The nanobody covers a mostly helical face of a Pseudomonas acyl carrier protein, along with some neighboring loop residues. This surface combines a patch of aromatic and aliphatic side chains with lysines and acidic residues.

Target sequence: MEQNIESRVKKLIAENLYIKDEEGNQVEVEVRNESSFVDDLGADSLQTSLMLMALEEEFELKISDEEAEKFTTVQKVIDYLVIVDELRYADE

Starting nanobody (VHH) sequence: QVQLQESGGGLVQAGGSLRLSCAASGSISGFFFVGWYRQAPGKQREFVAISYSQGIKYAGSVKGRFTISRDNAKNTVYLQMNSLEPEDTAVYYCNVRDVDDNYWGQGTQVTVSA

Structure prediction before any mutation:
């Protein structure tokens, strides 16, 4: 389950995050678990919003602005979703 | 840093009720997961009730008998425990967490006698 969530998150990030180098050329950047969205992946506020919307759609949940502010790295998004998924499907 | 202190535990006869409180030294409104866990002697710690953005989840063994609530203005989490059974005997722990931090209280003993 955790592995499935990780690969789904990384795929969504790669599909929704268009990154440009210092010269303005669009480049592909490796999405790693420890990647910072701002510092490593170069995401701006629009790209962050689009990525959050894609995550909400993929995982069928709502992410508050307060929660989103803490999602500074790919690993933090994965950690959040692993817990939510476990709670959503835990046996009673 | 947030410190959590549970209270309200004690000895109660089966069928009785207790209300646990967890006082936090700071704001709990920013944490993603706020809840209660318990650990009976010789057992692994198990979740009891968790409040998060998608709702409230209860362990099947307590559903319908226990109710989690919180008062963000008082930085306090509650667990109302009704229709208590001897199998509910455990140390009960308060937990608040997000993606950065994970804080636990020291626990409060609940003992349910037959």
């Amino acid at each position: 389950m955790e592995q499935n969530i990780e690969s789904r998150v990384k795929k969504l990030i790669a599909e929704n995050l268009y990154i440009k180098d210092e010269e303005g050329n669009q480049v592909e950047v490796e999405v790693r678990n420890e990647s910072s969205f701002v510092d490593d992946l170069g995401a701006d506020s629009l790209q962050t919003s689009l990525m959050l919307m894609a995550l909400e759609e993929e995982f069928e949940l709502k992410i508050s602005d307060e929660e989103a502010e803490k999602f500074t790295t790919v690993q933090k998004v994965i950690d959040y979703l692993v817990i939510v998924d476990e709670l959503r499907y835990a046996d009673e | 840093q947030v410190q959590l202190q549970e209270s309200g535990g004690g000895l109660v006869q089966a069928g009785g009720s207790l209300r646990l409180s967890c006082a936090a030294s700071g704001s709990i409104s920013g944490f993603f997961f706020v809840g209660w866990y318990r650990q009976a002697p010789g057992k692994q710690r198990e979740f009891v009730a968790i409040s998060y953005s998608q709702g409230i989840k209860y362990a099947g063994s307590v559903k319908g008998r226990f109710t989690i609530s919180r008062d963000n203005a008082k930085n306090t989490v509650y667990l109302q425990m009704n229709s208590l059974e001897p199998e509910d005997t455990a140390v009960y722990y308060c937990n608040v967490r997000d993606v950065d931090d994970n804080y636990w209280g020291q626990g409060t003993q609940v003992t349910v006698s037959a």

Numbering is sequential along each chain, with no antibody scheme applied. All structures are modeled, and every verdict on binding is a prediction drawn from them, not a measurement.

At the start, the nanobody's CDR1 rests Phe32 against the target's Glu67, Lys70, Phe71 and Tyr80, and Phe33 against Tyr80, Ile83, Val84 and Leu87. CDR2 reaches Leu87 and the region from Leu61 to Glu67, while CDR3 pairs aspartates with target Lys70 and Lys76. Mutations are always in the nanobody, and each step is compared with the current lead, initially this design.

Step 1 combines Phe32Val in CDR1 with Lys57Tyr in CDR2 and is expected to reduce affinity sharply. The variant has no reliable modeled pose. Valine probably cannot fill the ring's space beside target Phe71 and Tyr80, but replacing Lys57, which only grazes Leu87 and Arg88, may also contribute.

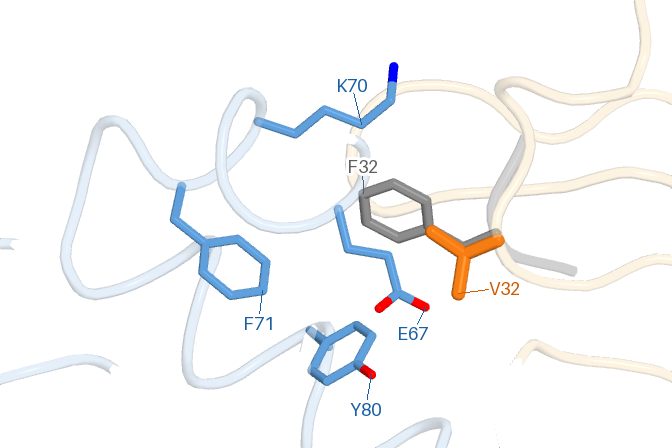
Phe32Val beside target Glu67, Lys70, Phe71 and Tyr80, with the old side chain gray, the new one orange and the target's residues blue. Here and below, any dashes link polar atoms that lie close in one sampled model; the description keeps to bonds found in a majority of the models.

In step 2, Asp98Phe in CDR3 is also expected to reduce affinity greatly. Asp98 lies against target Lys70 and forms a salt bridge with it. Phenylalanine cannot pair with that charge, which may explain why no convincing complex emerges.

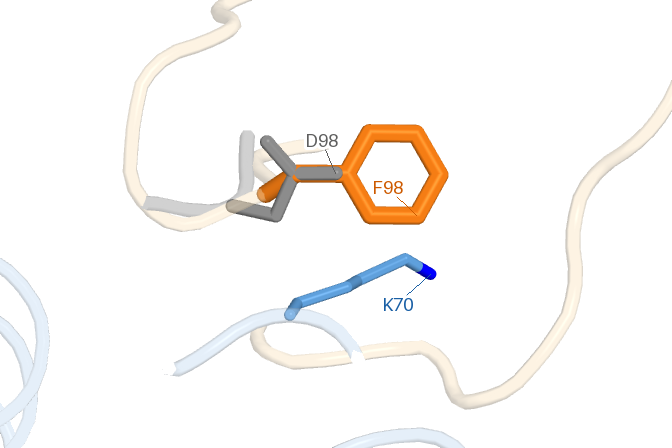
Asp98Phe beside target Lys70.

Step 3 pairs Gly30Lys in CDR1 with Arg97Phe in CDR3, and is expected to enhance affinity. Gly30's backbone hydrogen bond to target Lys70 gives way to a glancing contact, and Phe97, like the arginine, only brushes Ile83. A nonpolar ring may suit that isoleucine better, but the contacts do not explain the gain. Both mutations enter the current lead.

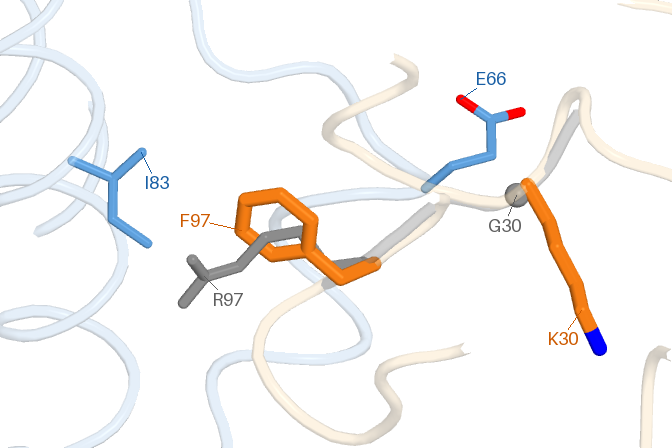
Gly30Lys and Arg97Phe with target Glu66 and Ile83.

Phe33Val with Asp100Gln, step 4, is expected to reduce affinity severely. No dependable pose remains. Valine shrinks the side chain covering target Tyr80, Ile83, Val84 and Leu87, while glutamine removes the CDR3 charge paired with Lys76. Either loss could be responsible.

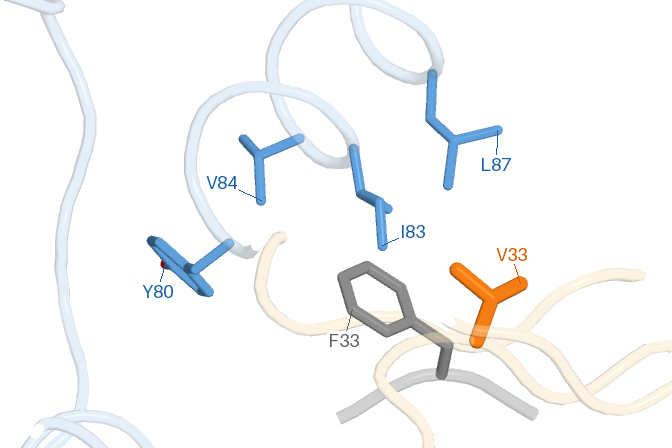
Phe33Val beside target Tyr80, Ile83, Val84 and Leu87.

Step 5 makes Ser53Thr and Lys57Arg, both in CDR2, which together are expected to enhance affinity. Thr53 keeps serine's hydrogen bond to target Glu67, drops the one to Tyr80 and leans on Lys62. Where Lys57 rests on Leu87, arginine hydrogen-bonds to that residue's backbone and forms a salt bridge with Asp91. Either change could help, and both are carried forward.

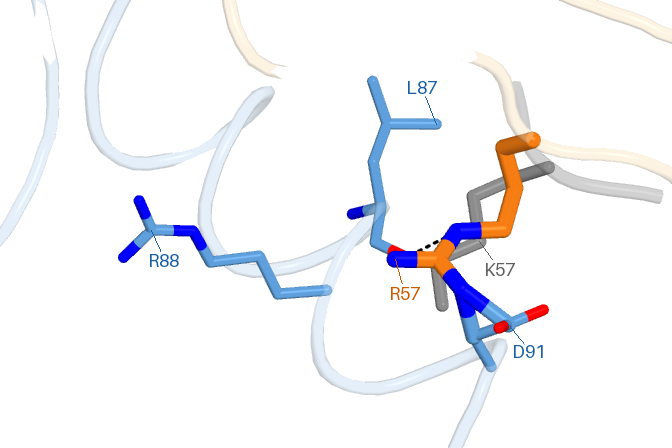
Lys57Arg with target Leu87, Arg88 and Asp91.

For step 6, Ile50Val and Arg57Gly in CDR2, the expectation is reduced affinity. Val50 still touches target Leu87, but glycine gives up the arginine's bonds to Leu87 and Asp91, and Thr53 leaves Lys62. The emptied position 57 is a plausible cause, though the shorter Val50 may share in it.

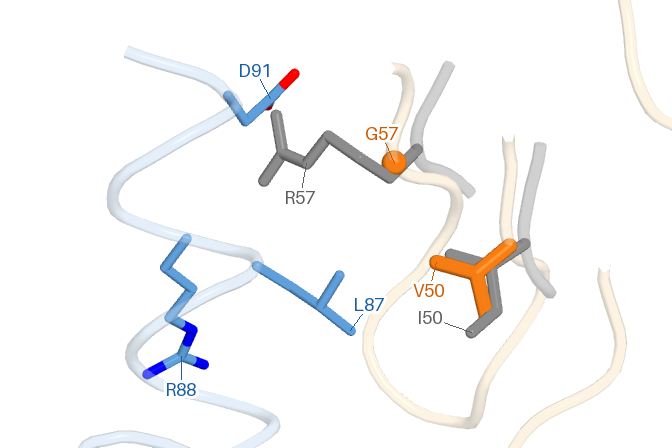
Arg57Gly and Ile50Val with target Leu87, Arg88 and Asp91.

Step 7 introduces Phe32Leu and Thr53Ser and is expected to reduce affinity. Leucine keeps target Glu67, Lys70 and Tyr80 but misses Phe71. Serine regains the hydrogen bond to Tyr80 and loses its hold on Lys62. A new contact between the nanobody's Val99 and target Asp79 apparently does not compensate.

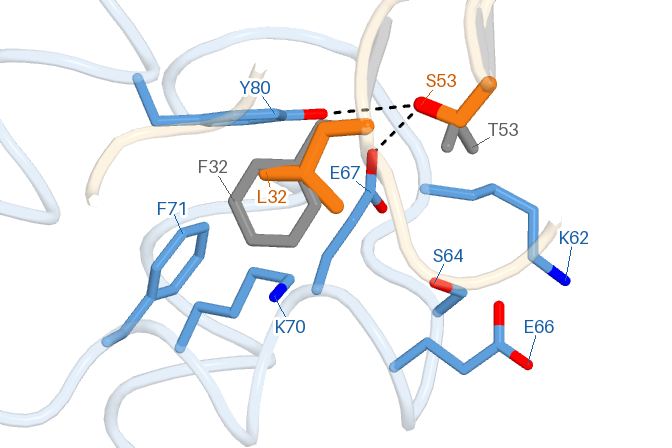
Phe32Leu and Thr53Ser with target Lys62, Glu67, Lys70, Phe71 and Tyr80.

A large reduction in affinity is expected from Tyr52Val in step 8. This CDR2 tyrosine lies across target Val84 and Leu87, and with valine the pose becomes uncertain. Valine is hydrophobic too, so the likely problem is its reach or shape.

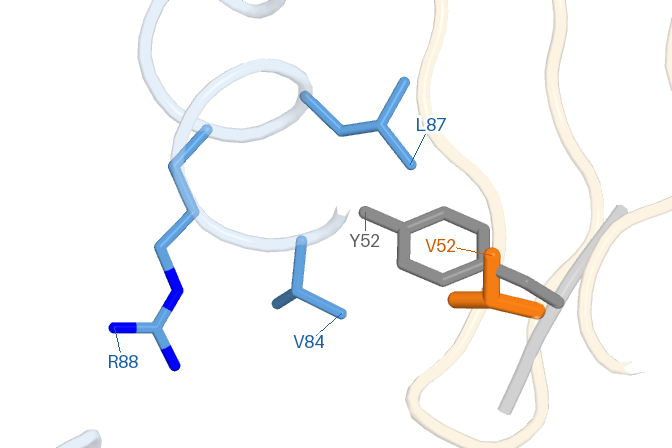
Tyr52Val beside target Val84, Leu87 and Arg88.

Step 9, Ser29Glu in CDR1 with Tyr52His, is expected to reduce affinity steeply. Position 29 has no lasting target contact in either form. Histidine keeps Leu87 but trades Val84 for Tyr80 and a hydrogen bond to Glu67. Meanwhile the nanobody's Thr53 loses Lys62 and Glu67, and Phe32 loses Phe71. The smaller, polar ring may unsettle its neighbors, although the added charge cannot be excluded.

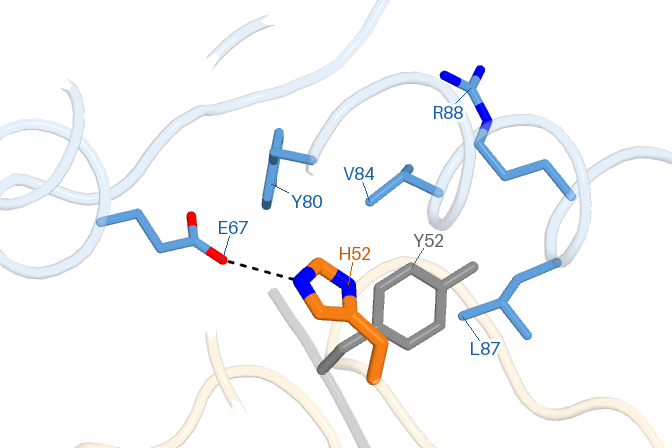
Tyr52His with target Glu67, Tyr80, Val84, Leu87 and Arg88.

Arg57Val alone, in step 10, is expected to enhance affinity. The arginine's hydrogen bond and salt bridge disappear, and valine nestles against target Leu87, Ala90 and Asp91, while the nanobody's Phe33 slips off Val84. Compact packing here seems worth more than a flexible charge pair, perhaps because that pair competes with water. Val57 joins the current lead.

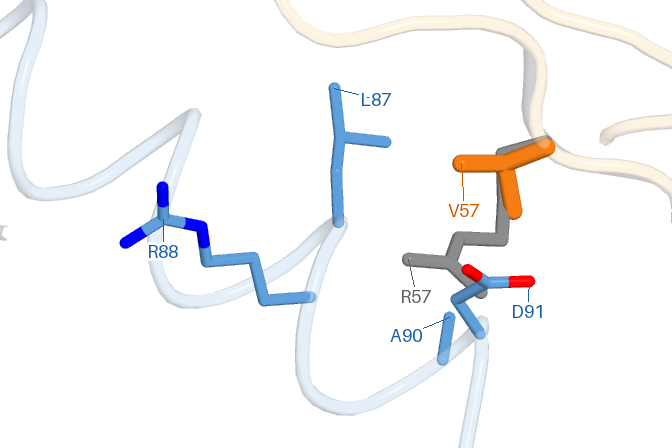
Arg57Val with target Leu87, Arg88, Ala90 and Asp91.

In step 11, Thr53Val is expected to reduce affinity. Valine has nearly threonine's shape but no hydroxyl, so it touches target Glu67 without hydrogen-bonding to it, and the Lys62 contact goes. The hydroxyl appears to matter beside this carboxylate.

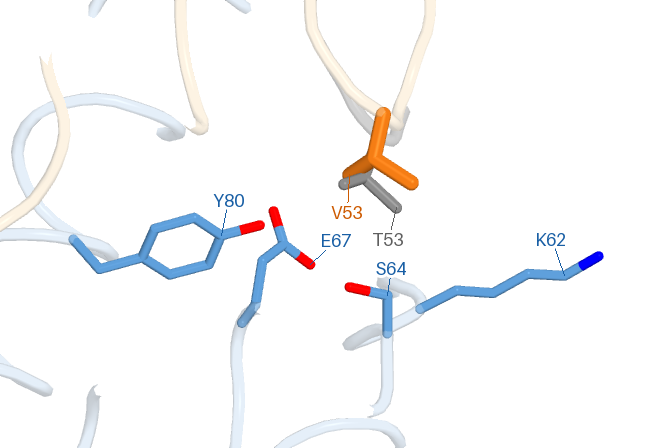
Thr53Val with target Lys62, Ser64, Glu67 and Tyr80.

Step 12 joins Phe32Asn to Tyr52Trp, and affinity is expected to fall far below that of the current lead. Asparagine exchanges all the phenylalanine's packing for a hydrogen bond to target Glu67. Tryptophan keeps Val84 and Leu87, and the nanobody's Lys30 gains a backbone hydrogen bond to Lys70. The lost packing is the visible cost, but tryptophan's bulk may matter too.

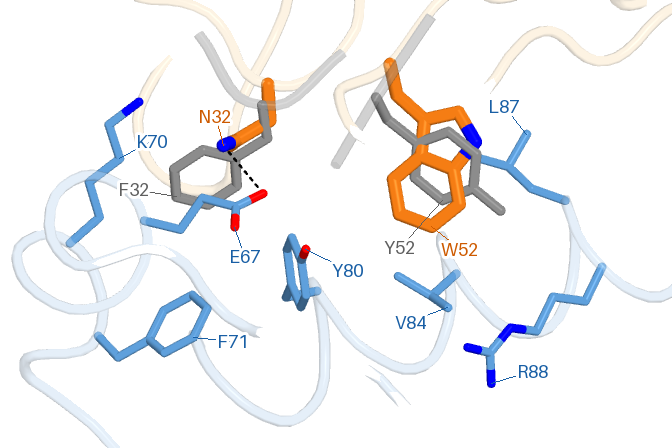
Phe32Asn and Tyr52Trp with target Glu67, Lys70, Phe71, Tyr80, Val84 and Leu87.

Tyr52Trp with Val57Ile, step 13, is likewise expected to reduce affinity greatly. Tryptophan again meets target Val84 and Leu87, while isoleucine keeps Leu87 and Asp91 but loses Ala90. So small a contact change hardly explains the drop; the larger side chains may simply fit less well.

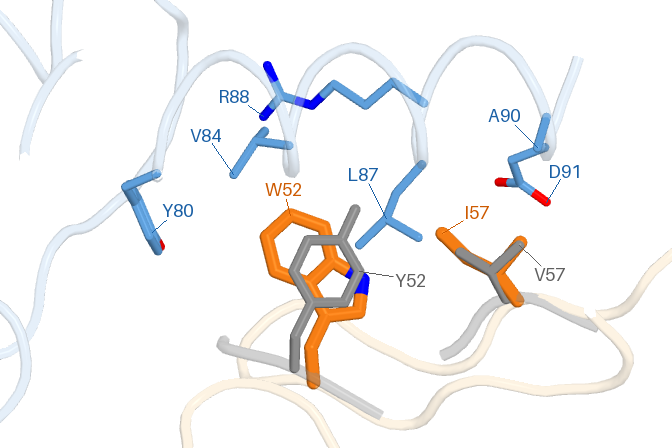
Tyr52Trp and Val57Ile with target Val84, Leu87, Ala90 and Asp91.

Step 14 tests Phe32Leu by itself, and it is expected to reduce affinity. Target Phe71 is again out of reach, and the nanobody's Gln54 leaves Leu61, though Thr53 gains packing on Glu67 and Val99 on Asp79. This suggests that a flat aromatic ring fills the site better than a branched chain.

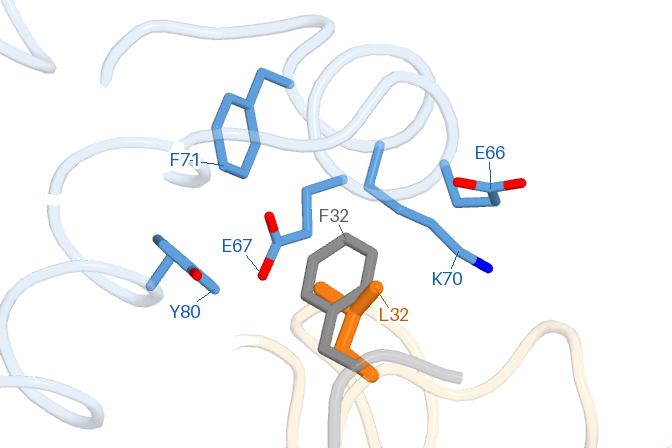
Phe32Leu with target Glu67, Lys70, Phe71 and Tyr80.

With Gln54Ala and Val57Pro in step 15, a marked reduction in affinity is expected. CDR2's Gln54 touches target Leu61 and hydrogen-bonds to Tyr80 and the Lys62 backbone, whereas alanine merely grazes Arg88. Proline loses Ala90 and may strain the nanobody's backbone. Phe33 recovers Val84, apparently too little to offset these changes.

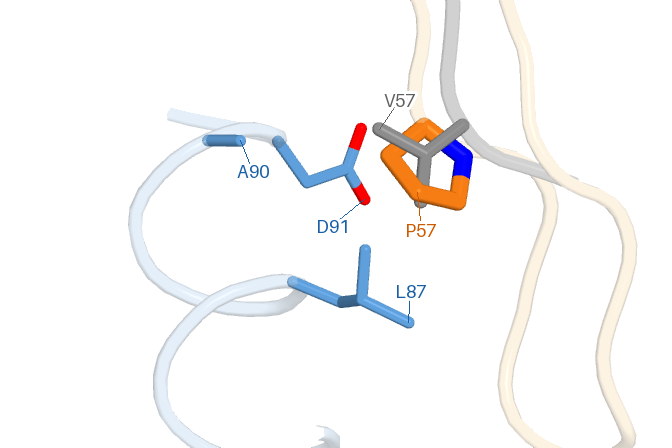
Val57Pro with target Leu87, Ala90 and Asp91.

Step 16 combines Phe32Arg and Thr53His and is expected to reduce affinity drastically. No trustworthy pose is found. Arginine would bring a positive charge near target Lys70 in place of an aromatic ring, and histidine replaces the hydroxyl that bonds to Glu67.

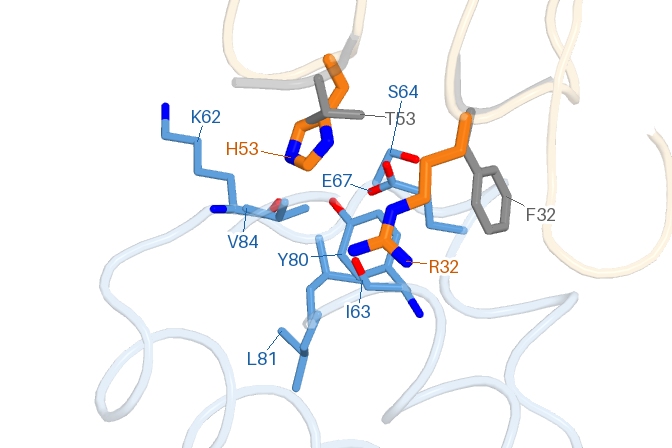
Phe32Arg and Thr53His, laid onto the earlier design's pose, with target Lys62, Glu67, Tyr80 and Val84.

Thr53His alone, in step 17, is expected to reduce affinity, though less severely. Histidine touches target Lys62, Ser64 and Glu67 but lacks the hydrogen bond to Glu67, even as the nanobody's Lys30 gains a backbone bond to Lys70. The milder result implies that Arg32 adds substantially to the previous loss.

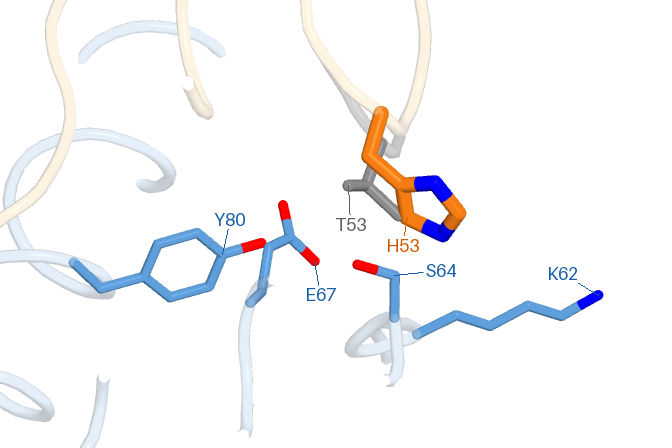
Thr53His with target Lys62, Ser64, Glu67 and Tyr80.

Step 18, Phe33Leu with Asp100Gln, is expected to reduce affinity heavily. As in step 4, the model finds no settled pose. Leucine may cover target Tyr80, Ile83 and Leu87 less well, but the salt bridge to Lys76 is removed too, so the causes stay entangled.

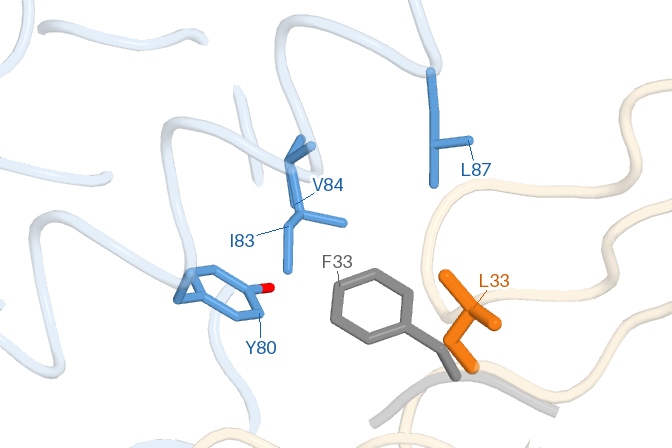
Phe33Leu beside target Tyr80, Ile83, Val84 and Leu87.

In step 19, Asp100His alone is expected to reduce affinity by a wide margin. Histidine touches target Lys70 and Lys76 and hydrogen-bonds to the Lys70 backbone, but the salt bridge to Lys76 is gone. The negative charge seems to be what counts, and its loss could also account for steps 4 and 18.

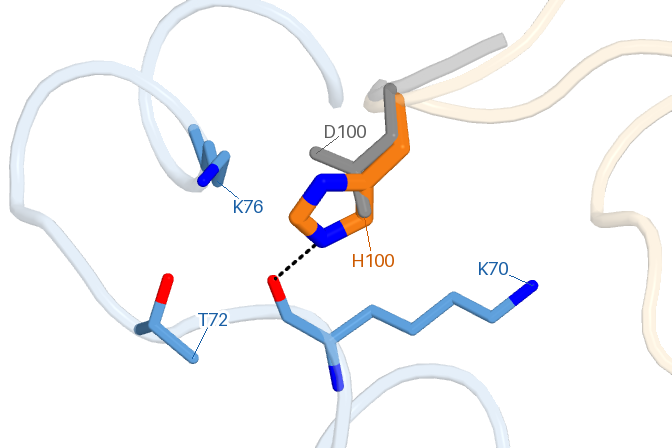
Asp100His with target Lys70, Thr72 and Lys76.

The best design overall is the lead from step 10, carrying Gly30Lys, Ser53Thr, Lys57Val and Arg97Phe. It is expected to bind far more strongly than the start, with moderate confidence in the modeled interface. Here the nanobody's Phe97 rests on target Ile83, and its framework contributes Phe47 against Ala90 and a salt bridge from Lys63 to Asp91.

Final sequence: QVQLQESGGGLVQAGGSLRLSCAASGSISKFFFVGWYRQAPGKQREFVAISYTQGIVYAGSVKGRFTISRDNAKNTVYLQMNSLEPEDTAVYYCNVFDVDDNYWGQGTQVTVSA

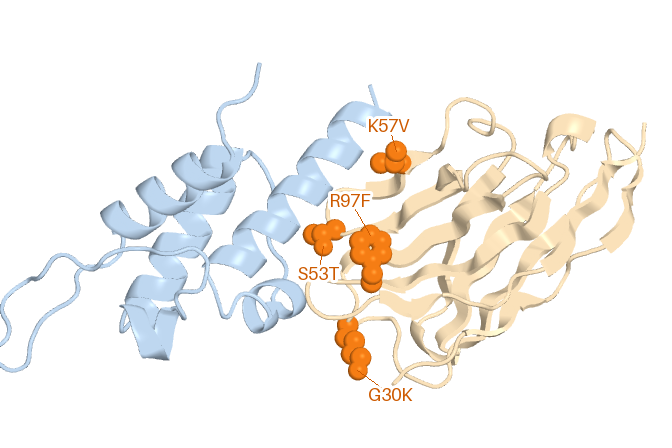
The final complex, with the target pale blue, the nanobody pale orange and side chains that differ from the start as orange spheres.

For this target, the predictions favor aromatic packing flanked by matched polar groups. On the nanobody, they favor phenylalanine at 32 against target Phe71 and Tyr80, and tyrosine at 52 across Val84 and Leu87. Phe33 also sits on this patch, although it is never changed alone. Aspartates at 98 and 100 suit Lys70 and Lys76. Position 53 prefers a small hydroxyl side chain for Glu67, and 57 a compact valine against Leu87, Ala90 and Asp91. Gln54's bonds to Tyr80 and the Lys62 backbone look worth keeping, on less direct evidence.

The predictions argue against shrinking the aromatic residues or making them more polar, neutralizing either aspartate, or removing the hydroxyl at 53. Extra bulk at 52 also looks unfavorable, though it is tested only alongside other mutations.